# A nanobody against a bacterial acyl-CoA thioesterase

The nanobody covers a surface of bacterial acyl-CoA thioesterase built from strands, loops and two helical stretches. CDR1 lies along the start of a strand, CDR2 reaches across to the helices, and CDR3 meets a glutamate and an arginine on another strand. Aromatic framework residues rest against proline and valine side chains of the target.

Target sequence: MTTPAMAESHTFRHAVPIQIRFNDIDMMGHINNAKIQEYFDIGRVHYFMNLFGELFDGELALVIASNKTDFFYPVLFAHSVEVRTTIYHFGNKSLKMLQQICLVGDGSVVSSCDSVLVCFRKDTKETASIPAEWKETVEKFEGR

Starting nanobody: EVQLVESGGGLVQAGGSLRLSCVASGIDIERNSMAWYRQPPGNERDWVATIMIRITFYADSVKGRFTVSRDNAKNTLYLQMNSLEPEDTATYYCWDSVNKIWGQGTLVTVSS

Computed backbone of the complex, before any changes:
């Protein structure tokens, strides 16, 4: 149960700045957990856009099969945050993605999300093998 | 040994232009998400622009006036600032999201 140790063992080359909106905060001045999940989704989408340019324009798509989100510290309106994203494992039909929301100033991790994504064919809704080209592109980007 | 060093700041009249540089050493920034932040006098650091491989983002206050770019051969990040306004007066900082490091900053003063 040591999320910080796992998070510290991964290098993140991708980070998306999040512009916190007034509507994102609750009456206590904290970003609500549903918005935190939305920030992770923004980072996830931009990770694929950054690597591939066009997202899901072919026959295949990725969908989230499961995730585990940890909330370590509240995020306030005055904070500057970014969502960092990396894919750290490829299976045959799935991949594992680790994301963090970090304060820009000191790099503190305020939340993390560990996800399993599964590859599907859009037309048949059947699971499909992750294309070797996708794996190669990610590995080249991550320097693995 | 890892450093980010900004340069190119100075005094400029409103409406003018400046180009800031951020030279990275000890790291290769080619694939990293890199950003510019600025700290106006007496205020906190505000996000200005971010550059990735295929995507750039800009704060609303600078869209259309500032351009972030990168020269991978020189391992250098740039910020071209056009149509400068007094409100752009700030110390500008380079940020490397991968290594979580700041440069030392370069002061930009825009006079009316």
């Amino acid at each position: 149960m040591t999320t910080p140790a796992m998070a510290e063992s991964h290098t993140f080359r991708h980070a998306v700045p999040i512009q916190i909106r007034f509507n994102d905060i609750d009456m206590m001045g904290h970003i609500n957990n549903a918005k935190i999940q939305e920030y992770f989704d923004i980072g996830r989408v931009h990770y694929f856009m950054n690597l591939f340019g066009e997202l899901f324009d072919g026959e295949l798509a990725l969908v989230i099969a499961s995730n585990k989100t940890d909330f370590f510290y509240p995020v306030l309106f005055a904070h500057s945050v970014e969502v960092r994203t990396t894919i750290y494992h490829f299976g045959n039909k799935s991949l594992k993605m680790l994301q963090q929301i970090c304060l820009v100033g000191d790099g503190s991790v305020v939340s993390s999300c560990d996800s399993v994504l599964v590859c599907f064919r859009k037309d048949t809704k059947e699971t499909a093998s992750i294309p070797a080209e996708w794996k190669e592109t990610v590995e080249k980007f991550e320097g693995r | 040994e890892v450093q980010l060093v900004e340069s190119g700041g100075g005094l400029v009249q409103a409406g003018g232009s400046l180009r800031l540089s951020c030279v990275a050493s000890g790291i290769d920034i080619e694939r990293n998400s890199m950003a510019w932040y600025r700290q106006p006098p007496g205020n906190e650091r505000d996000w200005v622009a971010t550059i990735m491989i295929r995507i750039t983002f800009y704060a609303d206050s600078v869209k259309g006036r500032f351009t972030v770019s990168r020269d991978n051969a020189k391992n250098t990040l740039y910020l071209q600032m056009n149509s400068l306004e007094p409100e752009d007066t700030a110390t500008y900082y380079c940020w490397d999201s991968v290594n979580k490091i700041w440069g030392q900053g370069t002061l930009v003063t825009v006079s009316s």

All structures and binding changes here are computed by a model that assesses predicted interfaces, and none is measured. Numbering runs sequentially along each chain and follows no antibody scheme. Each variant is built on, and compared with, the working design, meaning the best nanobody so far.

## Around target Phe141 and Glu82

Predicted binding after Arg31Leu/Trp95Ile is weaker, so the starting nanobody remains the working design. Binder Trp95 hydrogen-bonds to target Glu82 and rests on target Val104, whereas isoleucine, which has no side-chain donor, finds no lasting partner. Leucine at 31 only grazes target Phe141, and binder Asn32 and Ser33 give up hydrogen bonds to target Arg13. Either edit could be responsible.

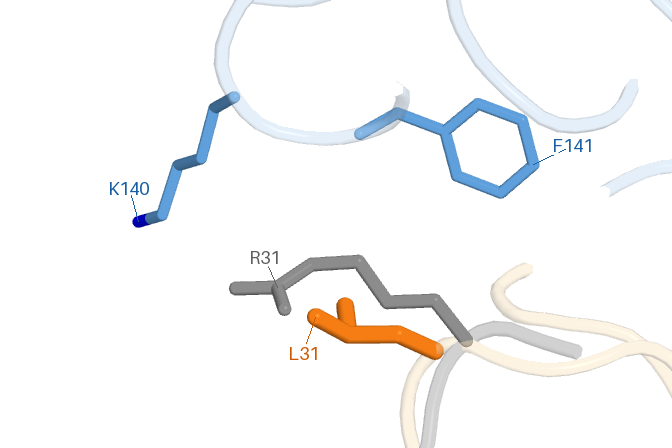
Arg31Leu is shown beside target Lys140 and Phe141, with the old side chain gray, the new one orange and target residues blue. The close-ups each come from a single predicted structure, whose polar contacts are dashed; some don't hold up in repeat predictions, and the text doesn't count them.

With Ile53Val/Phe57Ser present, the binder's hold is expected to tighten, and both edits are carried forward. Valine keeps isoleucine's backbone hydrogen bond to target Asn50 and its contact with target Phe141. Serine gives up the phenyl ring's contacts with target Val16 and His46, while binder Trp47 gains one with target Gln19. Less bulk may let the nanobody settle more comfortably, but the contacts do not clearly explain the gain.

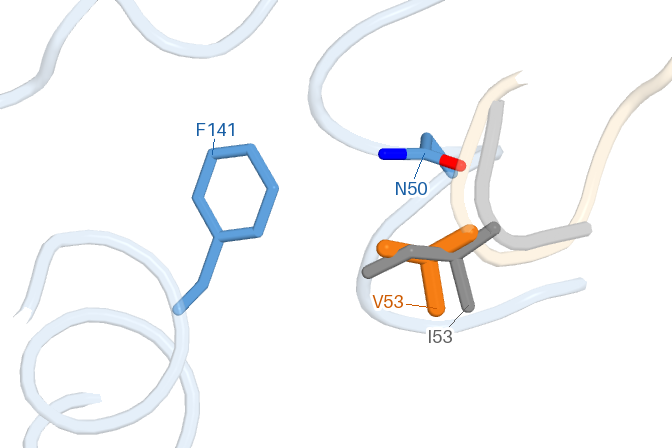
Ile53Val is shown with target Asn50 and Phe141.

What Ser97Thr does is reduce predicted binding, so serine stays. Binder Ser97 hydrogen-bonds to target Glu82. Threonine loses that bond and leans on target Ala15 and Arg84 instead. Both side chains carry a hydroxyl, so the added methyl group probably turns it away from the carboxylate. Even a conservative edit can upset a bond that depends on direction.

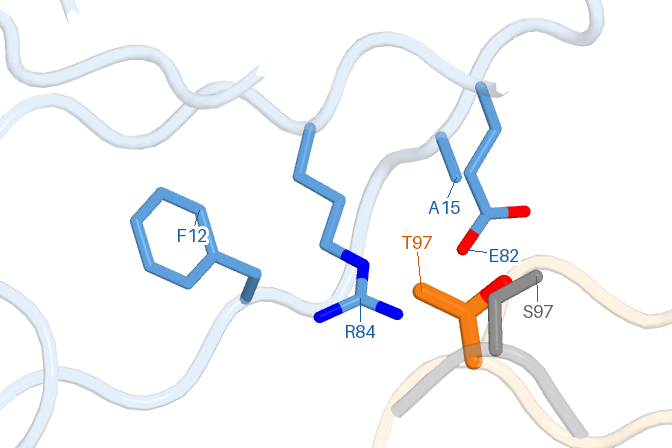
Ser97Thr is shown among target Phe12, Ala15, Glu82 and Arg84.

## CDR2 and the helix around target Asn50

Modelled binding after Arg54Pro/Ser97Val is far weaker, and the pair is dropped. Binder Arg54 lies against target Asn50 and Leu51, hydrogen-bonding to their backbone while its own backbone bonds to Asn50. The variant cannot be placed reliably on the target, so any explanation rests on chemistry. Proline lacks both arginine's side-chain donors and a backbone NH, and valine has no hydroxyl to offer target Glu82.

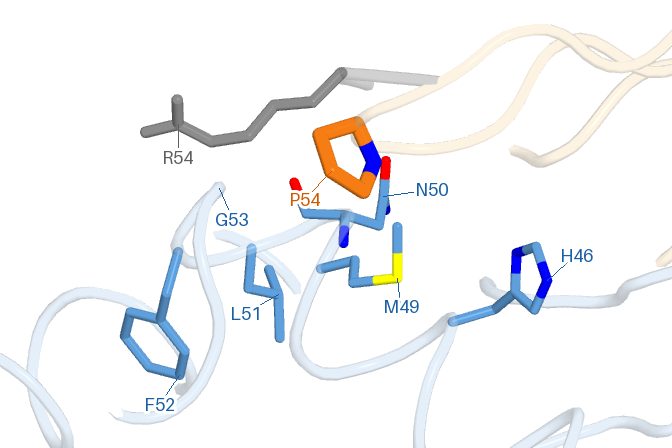
Arg54Pro is laid onto the working design's pose beside target His46, Met49, Asn50, Leu51, Phe52 and Gly53.

Once Ser33Gly/Arg54Leu is in place, the hold is predicted to loosen greatly, and neither edit is kept. Binder Ser33 normally sits against target His14 and Ala15 and hydrogen-bonds to the target backbone at Arg13 and Ala15. No dependable arrangement emerges for this variant. Glycine may make CDR1 too flexible, and leucine's side chain cannot supply the hydrogen bonds of arginine.

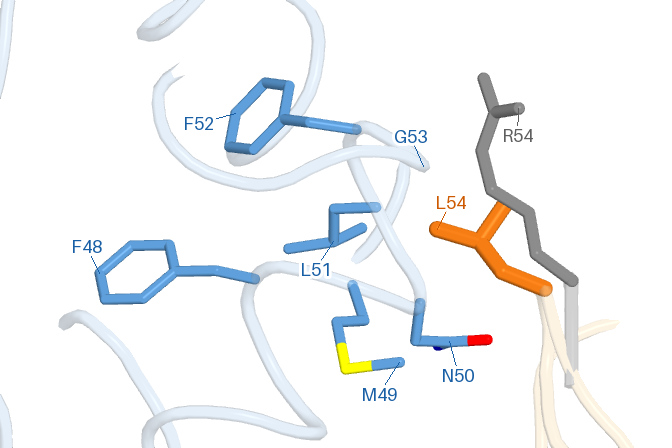
Arg54Leu is overlaid on the working design's pose near target Phe48 through Gly53.

The effect of Ile55Leu/Ser57Leu is to boost computed binding, and both leucines join the working design. Binder Leu55 retains the contacts with target Met49 and Asn50 and adds target His46. Binder Leu57 also reaches His46, where serine had no stable contact. Leucine branches farther from the backbone than isoleucine and offers more nonpolar surface than serine, so the pair plausibly covers this helix face better.

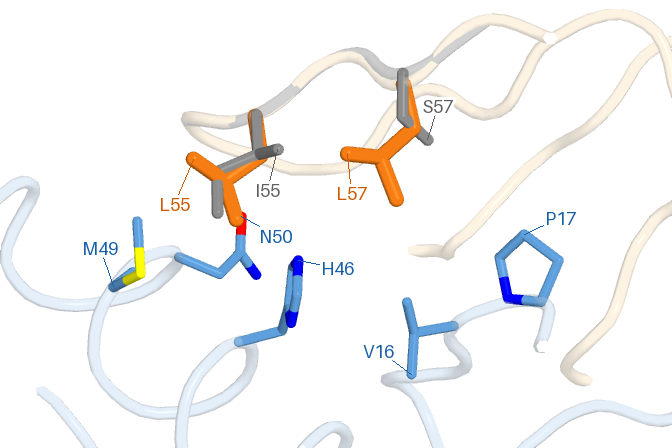
Ile55Leu/Ser57Leu is shown with target Val16, Pro17, His46, Met49 and Asn50.

Binding after Arg54Lys/Trp95Tyr is predicted to be weaker, so the working design stands. Lysine still touches target Asn50 and Leu51, but it loses the hydrogen bond to the Leu51 backbone and the contacts that arginine now makes with target Phe52 and Gly53. Tyrosine stays on target Val104 but lets go of Glu82 and Gly105. A new backbone hydrogen bond from binder Ser97 to target Arg84 apparently cannot compensate. Preserving charge and aromatic character does not guarantee the same geometry.

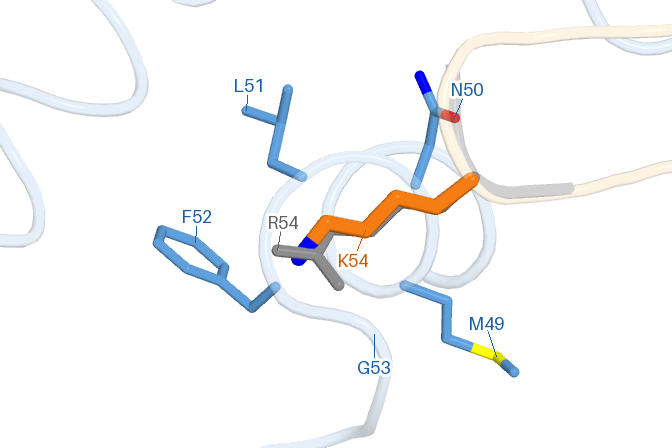
Arg54Lys is shown beside target Met49 through Gly53.

## CDR1 and CDR3 beside target Arg13

With Arg31Tyr present, the predicted hold stays about the same, and arginine is retained. Binder Arg31 rests on target Phe141 and hydrogen-bonds to its backbone, but also sits near the positive charge of target Arg13. Tyrosine keeps only the packing. Losing a hydrogen bond and relieving a repulsion may roughly cancel.

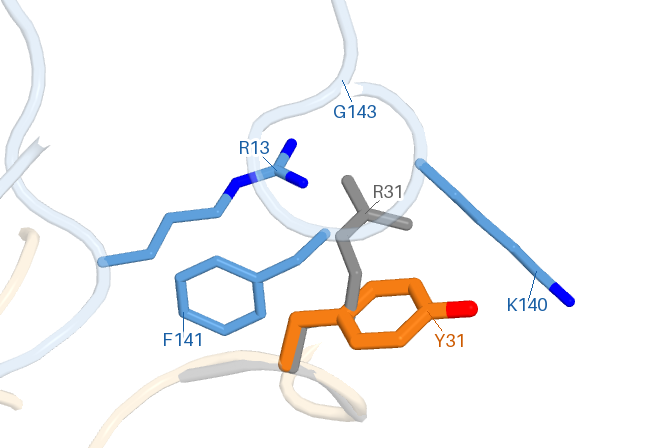
Arg31Tyr is shown with target Arg13, Lys140, Phe141 and Gly143.

What Val98Ala does is strengthen modelled binding, and alanine is carried forward. Binder Val98 presses against target Arg13, while alanine just brushes target Phe12, Arg13 and Arg84. The gain belongs to this edit alone, although no firm new contact accounts for it. One reading is that the branched valine crowds CDR3 against the target.

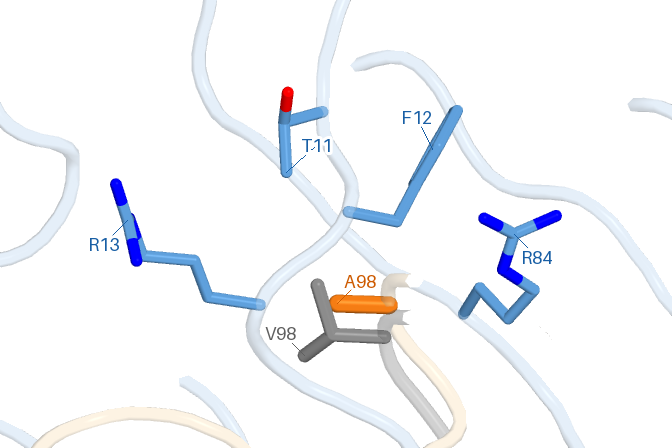
Val98Ala is shown among target Thr11, Phe12, Arg13 and Arg84.

## The helix and the strand carrying target Glu82

Computed binding after Leu57Arg/Ser97Glu is far weaker, and the variant is set aside. Its position on the target is uncertain. Glutamate at 97 would replace a hydrogen bond to target Glu82 with a likely repulsion between carboxylates, and arginine would put a long, charged chain where leucine meets target His46. Their separate costs are unknown.

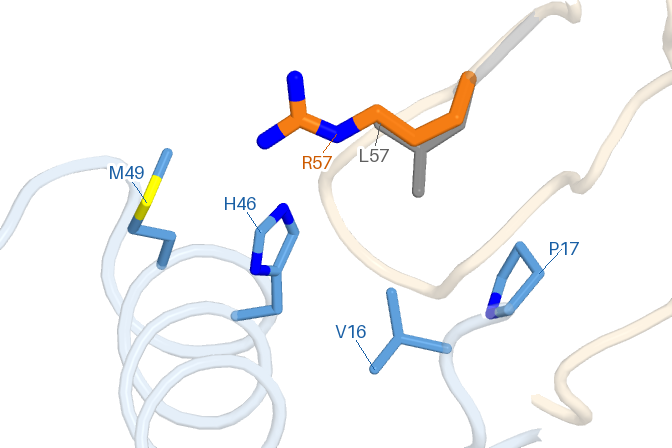
Leu57Arg is laid onto the working design's pose with target Val16, Pro17, His46 and Met49.

When Arg54Ser is present, the hold is expected to loosen, so arginine stays. Serine hydrogen-bonds to target Asn50, but the bond to the target Leu51 backbone disappears, as does the packing from Asn50 through Gly53. Helix ends often expose backbone carbonyls, which suit arginine's guanidinium group. Serine seems too short to do the same job.

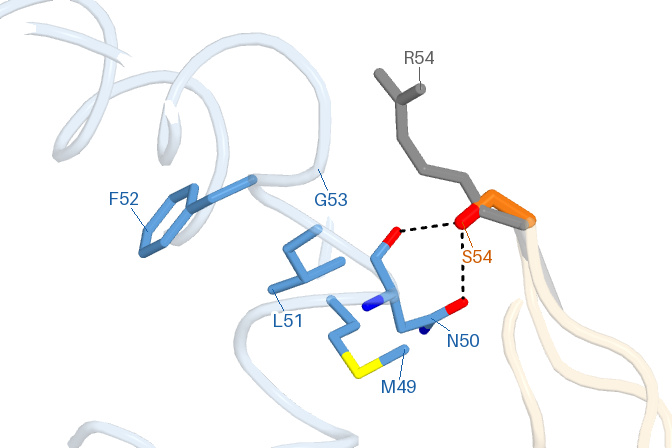
Arg54Ser is shown beside target Met49 through Gly53.

Asn32Trp/Arg54Met sharply reduces predicted binding and is discarded. The model finds no trustworthy placement for it. Methionine has much of arginine's length but no side-chain donors for the backbone of target Asn50 and Leu51. Tryptophan adds considerable bulk where binder Asn32 hydrogen-bonds to target Arg13, so both edits may contribute.

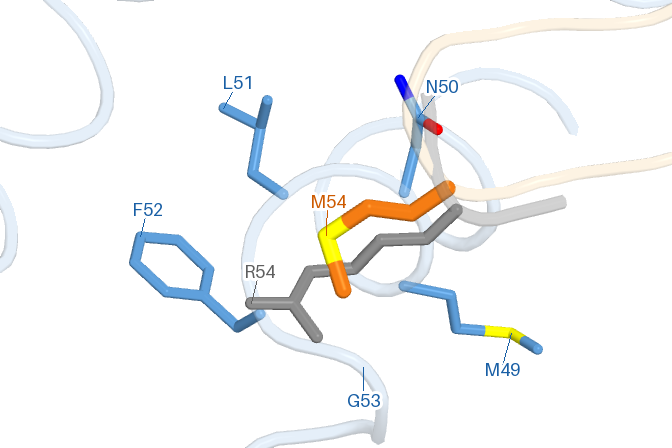
Arg54Met is overlaid on the working design's pose beside target Met49 through Gly53.

Binding after Val53Ser/Trp95Met is computed to be much weaker, and neither edit is adopted. Serine keeps the backbone bond to target Asn50 but leaves target Phe141, while methionine touches target Val104 without bonding to Glu82. Binder Tyr37 picks up a hydrogen bond to Glu82 and binder Ala98 settles on target Phe12 and Arg13, yet binder Ser33, Met52 and Trp102 all lose contacts. The disturbance appears to spread well beyond the edited positions.

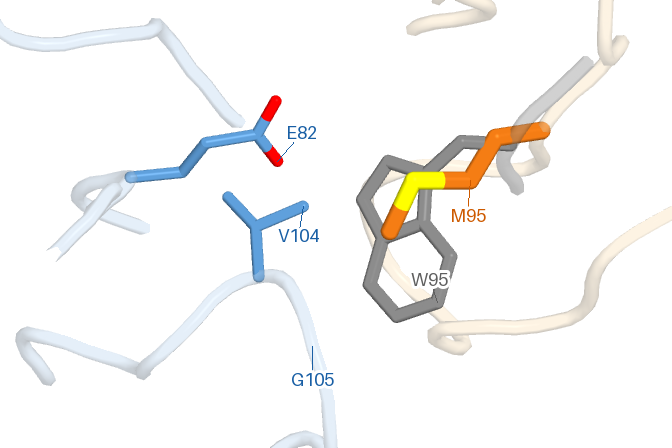
Trp95Met is shown with target Glu82, Val104 and Gly105.

With Ser97Asn/Lys100Leu in place, the modelled hold loosens, and the working design is unchanged. Asparagine hydrogen-bonds to the backbone of target Phe12 and lies against target Ala15, Glu82 and Arg84, but lacks serine's bond to Glu82. Leucine removes a positive charge near target Arg84 and still touches target Gly107, though it forfeits the hydrogen bond to that backbone. As with threonine at 97, added packing seems a poor trade for polar contacts.

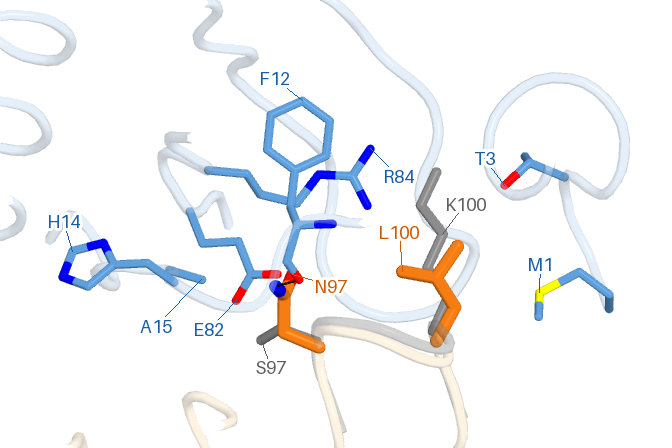
Ser97Asn/Lys100Leu is shown with target residues including Phe12, His14, Ala15, Glu82 and Arg84.

## The binder's basic side chains

What Arg31Lys/Arg54Ser does is greatly reduce expected binding, so it is not kept. Serine again bonds to target Asn50 without arginine's packing. Lysine trades contact with target Phe141 for a hydrogen bond to the backbone of target Lys140. Binder Asn32 also loses its bond to target Arg13, and binder Trp102 its packing on target Gly105. Arg54Ser alone costs less on the same working design, which suggests that Arg31Lys adds to the loss in this pairing.

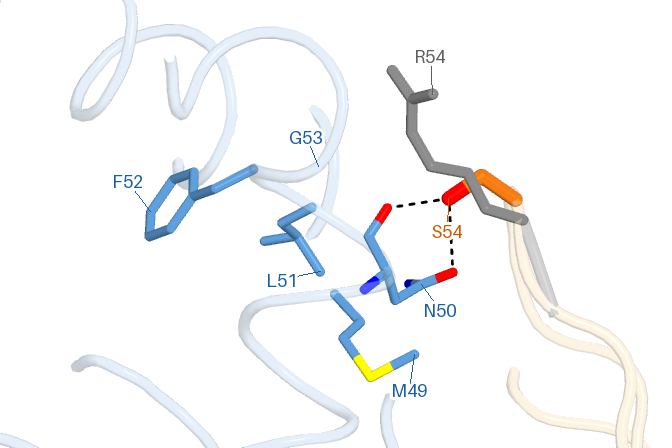
Arg54Ser is shown with target Met49, Asn50, Leu51, Phe52 and Gly53.

Predicted binding after Arg31Leu/Lys100Arg is about the same, and the edits are not taken up. Leucine rests on target Phe141 and Arg13. Arginine at 100 reproduces lysine's contacts with target Gly107, along with the like charge near target Arg84. The bond from binder Asn32 to target Arg13 vanishes here too, so its loss alone is unlikely to explain the earlier declines.

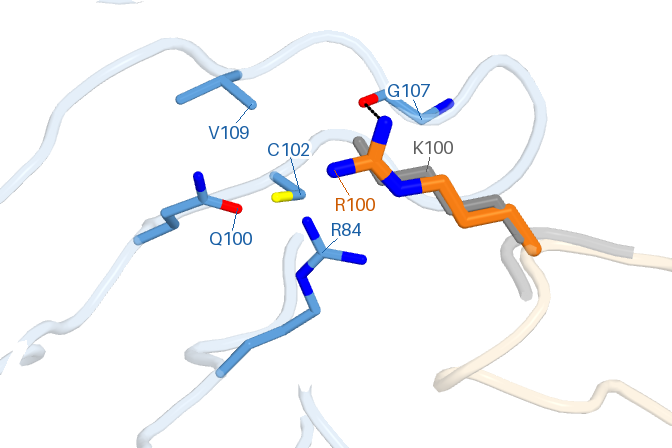
Lys100Arg is shown among target Arg84, Gln100, Cys102, Gly107 and Val109.

With Arg54Tyr present, the hold is predicted to loosen greatly, and arginine remains. This single edit is enough to leave the nanobody without a reliable modelled position. A rigid ring probably cannot follow arginine's path along target Asn50 through Gly53, nor can its hydroxyl readily reproduce the hydrogen bonds to that backbone.

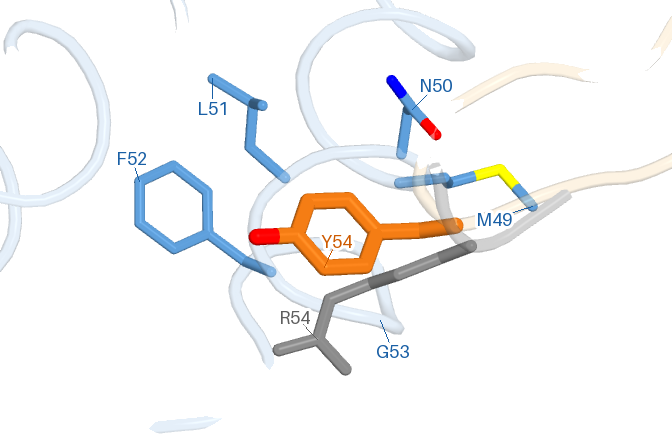
Arg54Tyr is laid onto the working design's pose beside target Met49 through Gly53.

## The whole interface

The best design carries Ile53Val/Ile55Leu/Phe57Leu/Val98Ala, with position 57 reaching leucine by way of serine. It is predicted to bind far better than the starting nanobody, and its interface is modelled with confidence.

Final nanobody: EVQLVESGGGLVQAGGSLRLSCVASGIDIERNSMAWYRQPPGNERDWVATIMVRLTLYADSVKGRFTVSRDNAKNTLYLQMNSLEPEDTATYYCWDSANKIWGQGTLVTVSS

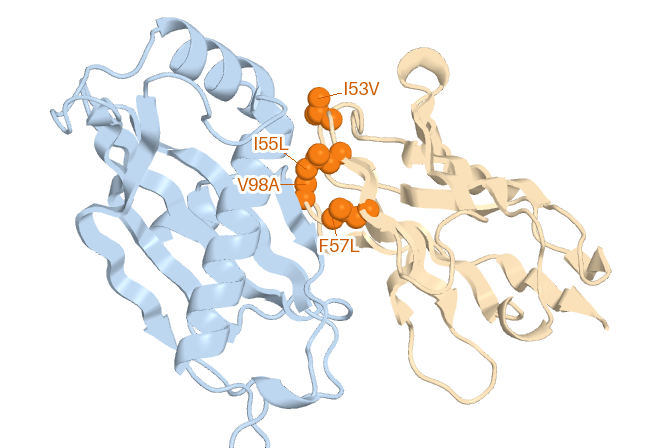
The final complex is shown with the target pale blue, the binder pale orange and the side chains that differ from the start as orange spheres.

## What this surface asks of a binder

The predictions favor keeping the polar anchors. The clearest is binder Arg54, whose long, flexible side chain both lies along the end of the target helix and hydrogen-bonds to its backbone. Target Glu82 is best served by a small hydroxyl at binder Ser97 and by binder Trp95, which also covers target Val104, although the evidence for tryptophan comes only from paired edits. Binder Ser33 holds the target backbone near Arg13 and is likewise never edited alone. Binder Tyr37, Trp47, Thr50, Met52 and Trp102 supply packing whose importance is untested.

Around these anchors, the predictions favor modest aliphatic side chains on the binder: valine at 53 against target Phe141, leucines at 55 and 57 against target His46, and alanine at 98. Of these, only alanine is shown to help by itself. Binder position 31 tolerates tyrosine, or leucine alongside arginine at 100, and contact with target Phe141 survives in both cases. At binder position 100, lysine and arginine both reach the backbone of target Gly107.

The predictions disfavor replacing binder Arg54, enlarging Ser97 or making it acidic, and pairs of edits that remove Trp95. New contacts elsewhere do not appear to repay the loss of these anchors.